The starting design is a 68-residue minibinder against a prolyl 4-hydroxylase alpha subunit domain-containing protein from Verticillium.

Target sequence: MVLFCRLRTAIAILGFNAVIKAQNREQAPLVTAVDNSTCEQPSYRVHIFSTSPLVIYLTDFISPSERQQLQSLAADTFTKSSVVDADGHASHHAVRASESTALPPSELVDCLHQRALAFQGLDAAAAARLEPLQLVRYSAGGHYHFHTDWFTSPSQATALQGGNRATSFFAYVSVGEGTIGGGTSFPLLEAPREGTWCRWVDCDAERDKGAVFRPIEGSAVFWENLGKDGAGDVRTLHAGEPVVMGSKIGMNIWTRQAALGDDIRSSKP

Starting binder sequence: MINFEGILESMKLSDHPQDFVPIFIYLIREGLVTEEDKEKIREYLEERRDKEKYRESFDELLEEIRKA

A model of the two together, with the target as the first chain:
């Protein structure tokens, strides 16, 4: 039996001080916002990779059933986007960027939002800070070049947009059988070269890739984008490594500093 | 060893190249780029400097390169 609602101290013991600080709240979240009959929480595990910046690898975060449902929910939207891109260009040296779609509202999306909020120690009202879940599809040759999830431009972090992106999850929804590549690299983070972390980090990766998280189905990488002053942390620069063979579907969960306007929270792309 | 060429290429492909300005400032201040690397950054910035949208951020990075 897991005692979520009565073990606020146990959640704090998981060592998510930066996550708790990002919430800027004294009170632990209430589990009662999620009905067990509609949203069963998996027994996911937490592996703290770095405390500054806060980077956490989560295993079993998205259940097998949820991964199947996510793919079904996105299927028609992906197909429209990927038909244009997939047919055009496995070009010589150009590796195709990923294709993406935002998920429409559903009980599944609400469940995943609540899980992300609970992990961050945010209450159910903070759902207004979450952007629509974004799925990203990579076929062979697909990659996503180095970027940050946070913004420098005030026009991308307005009050209506909920400010900047405070935190990110990148979850591995699908990793096709026989997939080679497709990890998530953080080139400005040091990585272990041996030991137990090699289960979740590619300890044989080239040193200039920094930390390369393995694309393990149901796992996710979580990180804080912003420092205490609200400025973007440059060390969260990351890339989707090329999918040399096979396929990958990832999912972004972005939490803004504040509530987004209703139009932006819409699942409409 | 930092993947400078990959980061610069990522900036060139980005719809929001100004988001790389603090990245390169960090790399310069940490001594993680060579003089040749700084020249490559300068060439890219000068080519696009007159675009109104990027002018202020690109000038900030150009000044950092000059000071280093």
């Amino acid at each position: 039996m897991v005692l979520f609602c009565r073990l606020r101290t146990a959640i704090a013991i998981l060592g998510f001080n930066a996550v708790i600080k990002a919430q800027n709240r004294e009170q632990a979240p209430l589990v009662t916002a999620v009905d067990n009959s509609t949203c069963e929480q998996p027994s996911y595990r937490v592996h703290i990779f770095s405390t500054s910046p806060l980077v956490i690898y989560l295993t079993d975060f998205i259940s097998p059933s949820e991964r199947q449902q996510l793919q079904s929910l996105a299927a028609d939207t992906f197909t429209k986007s990927s038909v244009v891109d997939a047919d055009g260009h496995a070009s010589h040296h150009a590796v195709r960027a990923s294709e993406s779609t935002a998920l429409p509202p559903s009980e599944l999306v609400d469940c995943l939002h609540q899980r992300a909020l609970a992990f961050q120690g945010l209450d159910a009202a903070a759902a207004a800070r979450l952007e629509p879940l974004q799925l990203v599809r990579y076929s062979a040759g697909g990659h996503y070049h180095f970027h940050t999830d946070w913004f420098t431009s005030p026009s991308q972090a307005t009050a209506l947009q909920g400010g900047n992106r405070a935190t990110s999850f990148f979850a591995y929804v699908s990793v096709g059988e026989g997939t080679i590549g497709g990890g998530t690299s953080f080139p400005l983070l040091e990585a272990p070269r041996e030991g137990t972390w090699c289960r979740w980090v590619d300890c044989d990766a080239e040193r200039d890739k920094g930390a390369v998280f393995r694309p393990i189905e149901g796992s996710a990488v979580f990180w804080e984008n912003l420092g205490k002053d609200g400025a973007g942390d440059v060390r969260t620069l990351h890339a989707g490594e090329p999918v040399v063979m096979g396929s990958k579907i990832g999912m972004n969960i972005w939490t803004r500093q504040a509530a987004l306007g209703d139009d932006i929270r819409s699942s409409k792309p | 060893m930092i993947n400078f060429e990959g980061i610069l290429e990522s900036m060139k492909l980005s719809d929001h190249p100004q988001d790389f300005v603090p990245i390169f400032i960090y790399l310069i201040r940490e001594g993680l780029v060579t003089e040749e690397d700084k020249e490559k950054i300068r060439e890219y910035l000068e080519e696009r400097r007159d675009k109104e949208k990027y002018r202020e951020s690109f000038d900030e990075l150009l000044e950092e390169i000059r000071k280093a």

All structures here are computed, and each verdict on binding is a prediction from the modelled interface rather than a measurement.

The binder meets a surface made mostly of target loops. Near its N-terminus, N3 rests against target D208. On helix 1, I7 contacts target F146 and L237, while S10 lies against target H145 and F146 and hydrogen bonds to the F146 backbone. H16, in the following loop, hydrogen bonds to target Q156.

On helix 2, D19 hydrogen bonds to the backbone and side chain of target T152. Further along, F20 meets target F146, P22 meets target W150 and T152, I23 meets target V234 and L237, and Y26 lies across target L188, V234 and R235.

## D19E

Lengthening the acidic side chain on binder helix 2 with D19E leaves predicted affinity about the same. Glutamate still touches target T152 but lacks the aspartate's hydrogen bonds, and binder P22 loses contact with target W150. A new backbone hydrogen bond between binder N3 and target D208 may offset these losses. The starting design remains the incumbent, meaning the best design so far.

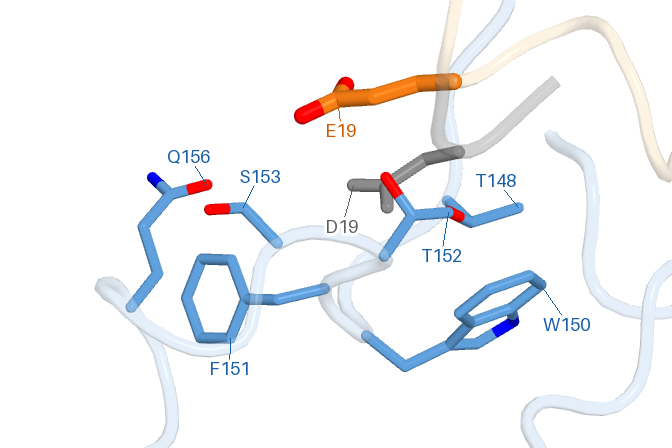
D19E with target W150, F151, T152 and S153, showing the old side chain in gray, the new one in orange and target residues in blue. Only one of the repeated predictions is pictured each time, with dashes for its possible hydrogen bonds; the text follows the consensus of the predictions, so the two can differ.

## E9D

The E9D mutant, with a shorter acidic side chain on helix 1, is a better predicted binder. Neither residue makes a consistent contact with the target, so the contacts do not explain the gain. E9D is carried forward.

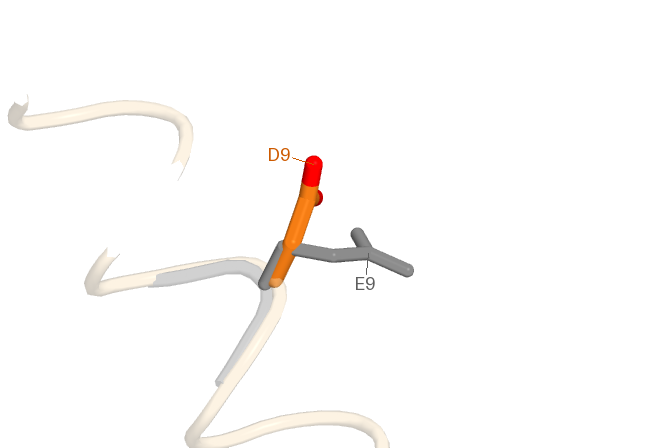
E9D, with no target residue near enough to be drawn.

## I7L

I7L, on helix 1, is expected to reduce affinity. Leucine keeps the contacts with target F146 and L237, and new ones form from binder I2 to target P187 and from binder N3 to target F146. The contacts alone thus leave the decline unexplained, although leucine's different branching may fit this hydrophobic patch less well. I7 stays.

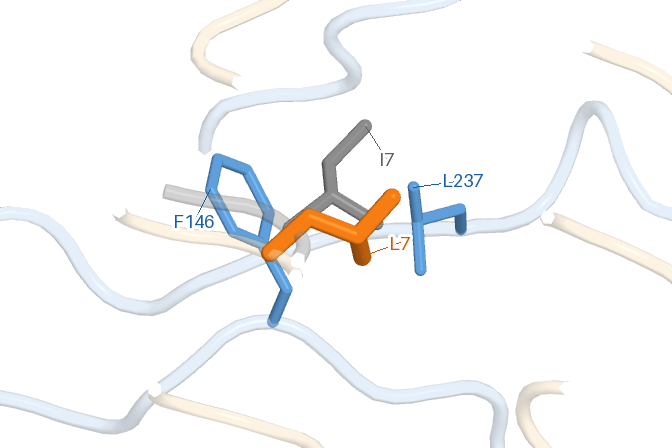
I7L beside target F146 and L237.

## S10Y

Placing an aromatic ring on helix 1 with S10Y is strongly disfavored by the calculation. The serine sits against target H145 and F146, close enough to hydrogen bond to the F146 backbone, whereas the mutant cannot be placed reliably on the target. Tyrosine is probably too bulky for so close an approach, and it is dropped.

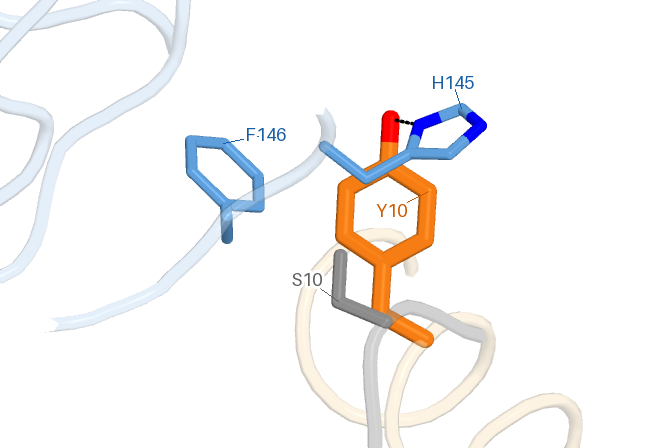
S10Y beside target H145 and F146.

## S10N

With S10N at the same position, the modelled interaction gets much weaker. The mutant has no dependable binding geometry from which to read new contacts. Asparagine can form hydrogen bonds, so polarity alone appears insufficient, and serine's small size may be what lets it reach the target backbone. The incumbent is unchanged.

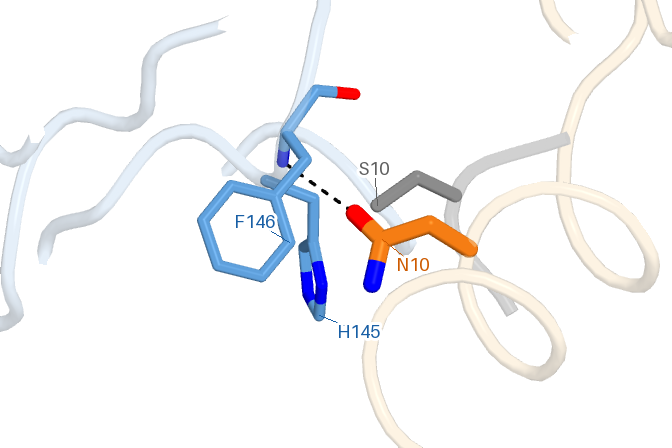
S10N with target H145 and F146.

## E52D

E52D shortens an acidic side chain on helix 4, and its predicted effect is neutral. The position has no persistent target contact before or after. Binder I2 gains a contact with target L188, without evident benefit, and the substitution is not kept.

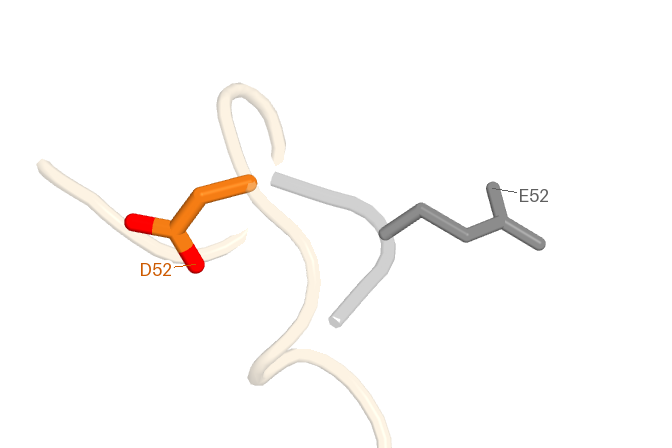
E52D, with the old binder laid onto the new pose and no target residue close enough to show.

## L13E

Exchanging a hydrophobic residue on helix 1 for an acidic one, L13E, is expected to enhance affinity. In the incumbent, leucine touches target H92 and H145, while glutamate keeps only H145. A side chain with a polar end may suit these histidine-bearing loops better, though no new hydrogen bond or salt bridge appears. L13E joins E9D in the incumbent.

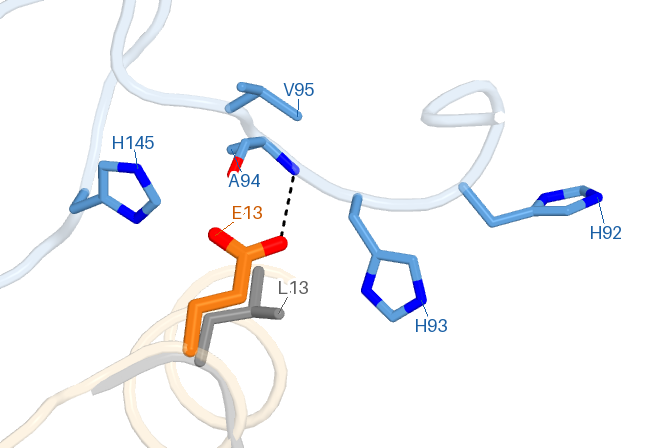
L13E with target H92, H93, V95 and H145.

## E13Y

Changing the new glutamate to tyrosine, E13Y, makes little difference to predicted binding. Both side chains lie against target H145. This suggests that negative charge is not required here, and that the polar tip they share may be what separates them from leucine. E13 is retained.

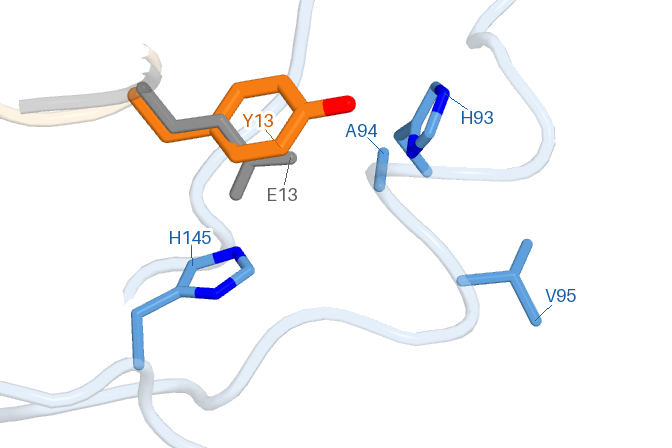
E13Y with target H93, A94, V95 and H145.

## S10I

The S10I mutant, carrying a branched hydrophobic residue on helix 1, is a far poorer predicted binder. Isoleucine has no hydroxyl to offer the backbone of target F146, and the mutant's placement is uncertain. Aromatic, amide and aliphatic replacements all fare badly, and all are larger than serine, which points to limited space. S10 stays.

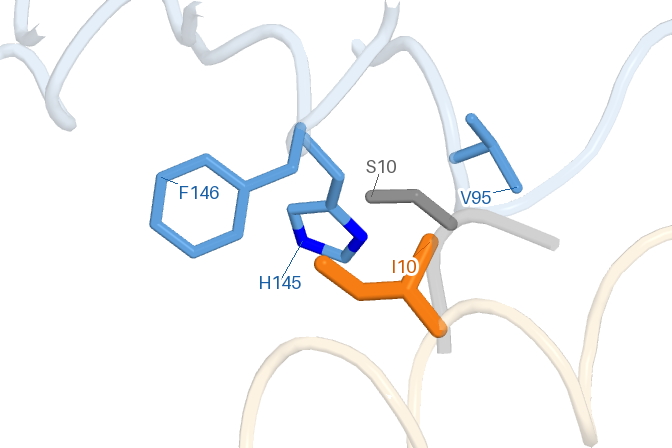
S10I with target V95, H145 and F146.

## D19G

Removing the helix 2 side chain with D19G has a negative predicted effect. Glycine only grazes target T152, the hydrogen bonds disappear, and binder P22 parts from target W150. Since D19E loses the same bonds and P22 contact at no clear cost, the likelier causes are reduced packing on T152, loss of the acidic group or a more flexible helix. The incumbent keeps D19.

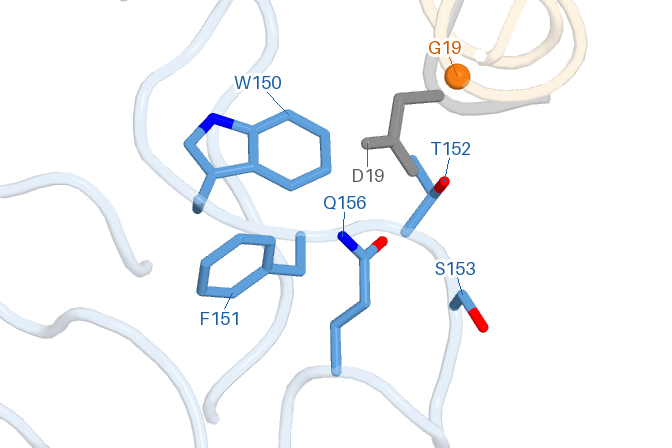
D19G with target W150, F151, T152, S153 and Q156.

## I7M

With I7M on helix 1, the modelled interaction is about as strong as before. Methionine preserves the contacts with target F146 and L237 and also reaches target P187. Its flexible, unbranched chain may adapt to the patch more readily than leucine does, implying that shape matters alongside hydrophobicity. The substitution is not carried forward.

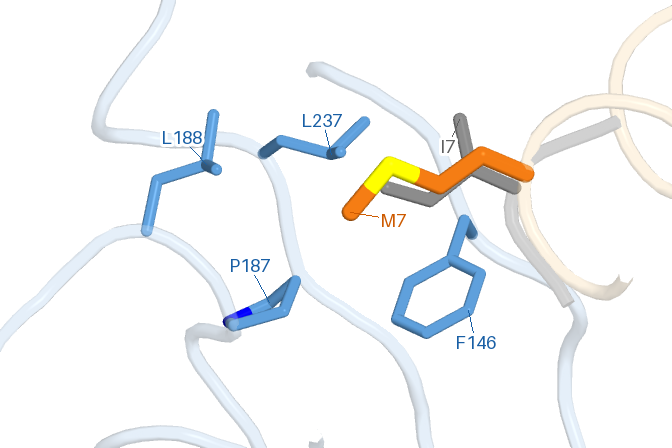
I7M among target F146, P187, L188 and L237.

## L27G

L27G, on helix 2, is disfavored by the calculation. Leucine makes only a marginal contact with target L188, and glycine makes no lasting one. With so little direct contact lost, the cost may arise within the binder, where glycine could loosen the helix that presents I23 and Y26. L27 is retained.

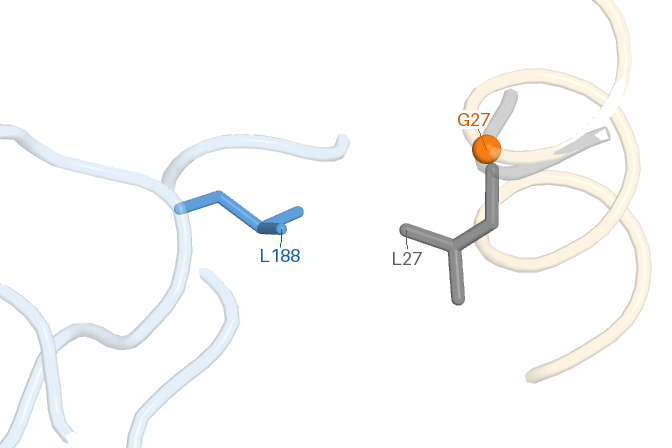
L27G near target L188.

## N3D

Adding a negative charge to the binder's N-terminal loop with N3D has a positive predicted effect. Aspartate keeps the contact with target D208 and adds one with target F146, while binder E13 now reaches target V95. The new carboxylate lies near that of D208, which would normally be repulsive, so the added packing may outweigh an electrostatic cost. N3D enters the incumbent alongside E9D and L13E.

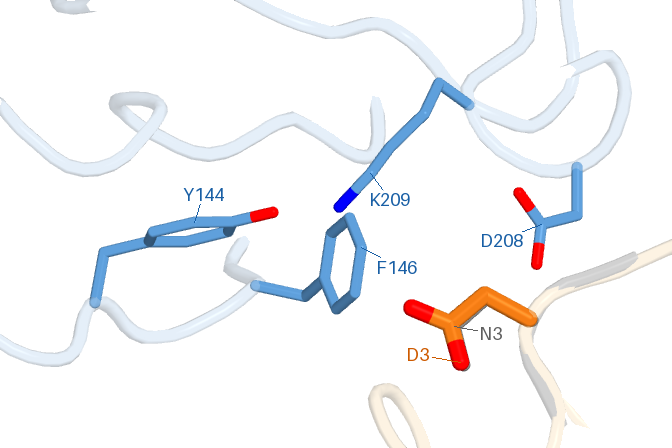
N3D with target Y144, F146, D208 and K209.

## H16Y

H16Y, in the loop between helices 1 and 2, is neither favored nor disfavored by the calculation. Tyrosine stays against target Q156 but lacks the histidine's hydrogen bond to it. Either that bond contributes little or the larger ring compensates for it. H16 remains.

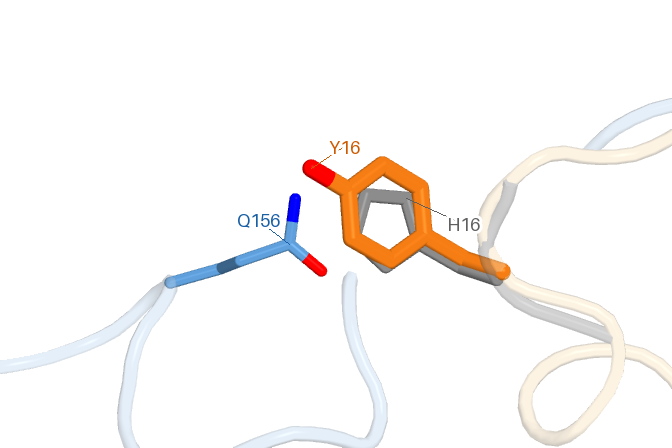
H16Y beside target Q156.

## D19I

Replacing the helix 2 aspartate with isoleucine, D19I, is expected to reduce affinity sharply. Isoleucine touches target T152 without hydrogen bonding to it. Binder P22 loses target W150 and T152, and binder H16 no longer packs against target Q156, although binder D3 gains a backbone hydrogen bond with target D208. A branched, nonpolar side chain may push this part of the binder away from the target loop in a way that glutamate and glycine do not. The mutant is set aside.

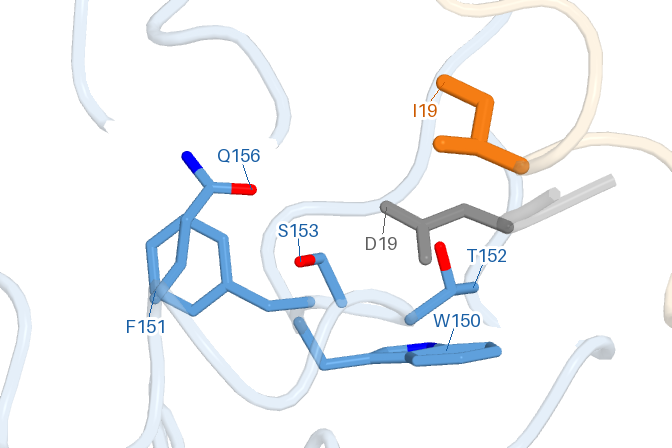
D19I with target W150, F151, T152, S153 and Q156.

## The final design

The best design combines N3D, E9D and L13E. It is a far better predicted binder than the starting design, and its interface is modelled with confidence.

Final binder sequence: MIDFEGILDSMKESDHPQDFVPIFIYLIREGLVTEEDKEKIREYLEERRDKEKYRESFDELLEEIRKA

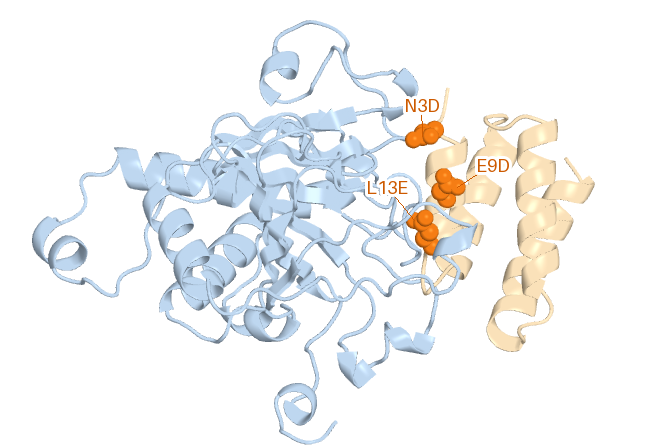
The whole final complex, with the target in pale blue, the binder in pale orange and the side chains that differ from the start as orange spheres.

## What the target wants from a binder

The predictions favor a binder that fits closely against the target loops at F146 and T152. Binder position 10 is the least tolerant of those tested: it favors a small serine that hydrogen bonds to the target F146 backbone. Position 19 favors an acidic side chain against target T152, with aspartate and glutamate about equal. Position 7 favors isoleucine or methionine over target F146 and L237. Binder F20, P22, I23 and Y26 supply further packing, though their preferences are untested.

Around this core, the calculation prefers aspartate to asparagine at binder position 3, prefers glutamate or tyrosine to leucine at 13, and accepts histidine or tyrosine at 16. It also favors aspartate at 9, for reasons the contacts do not reveal. The predictions argue most strongly against larger residues at 10 and isoleucine at 19, and also against leucine at 7 and glycine at 19 or 27 in helix 2.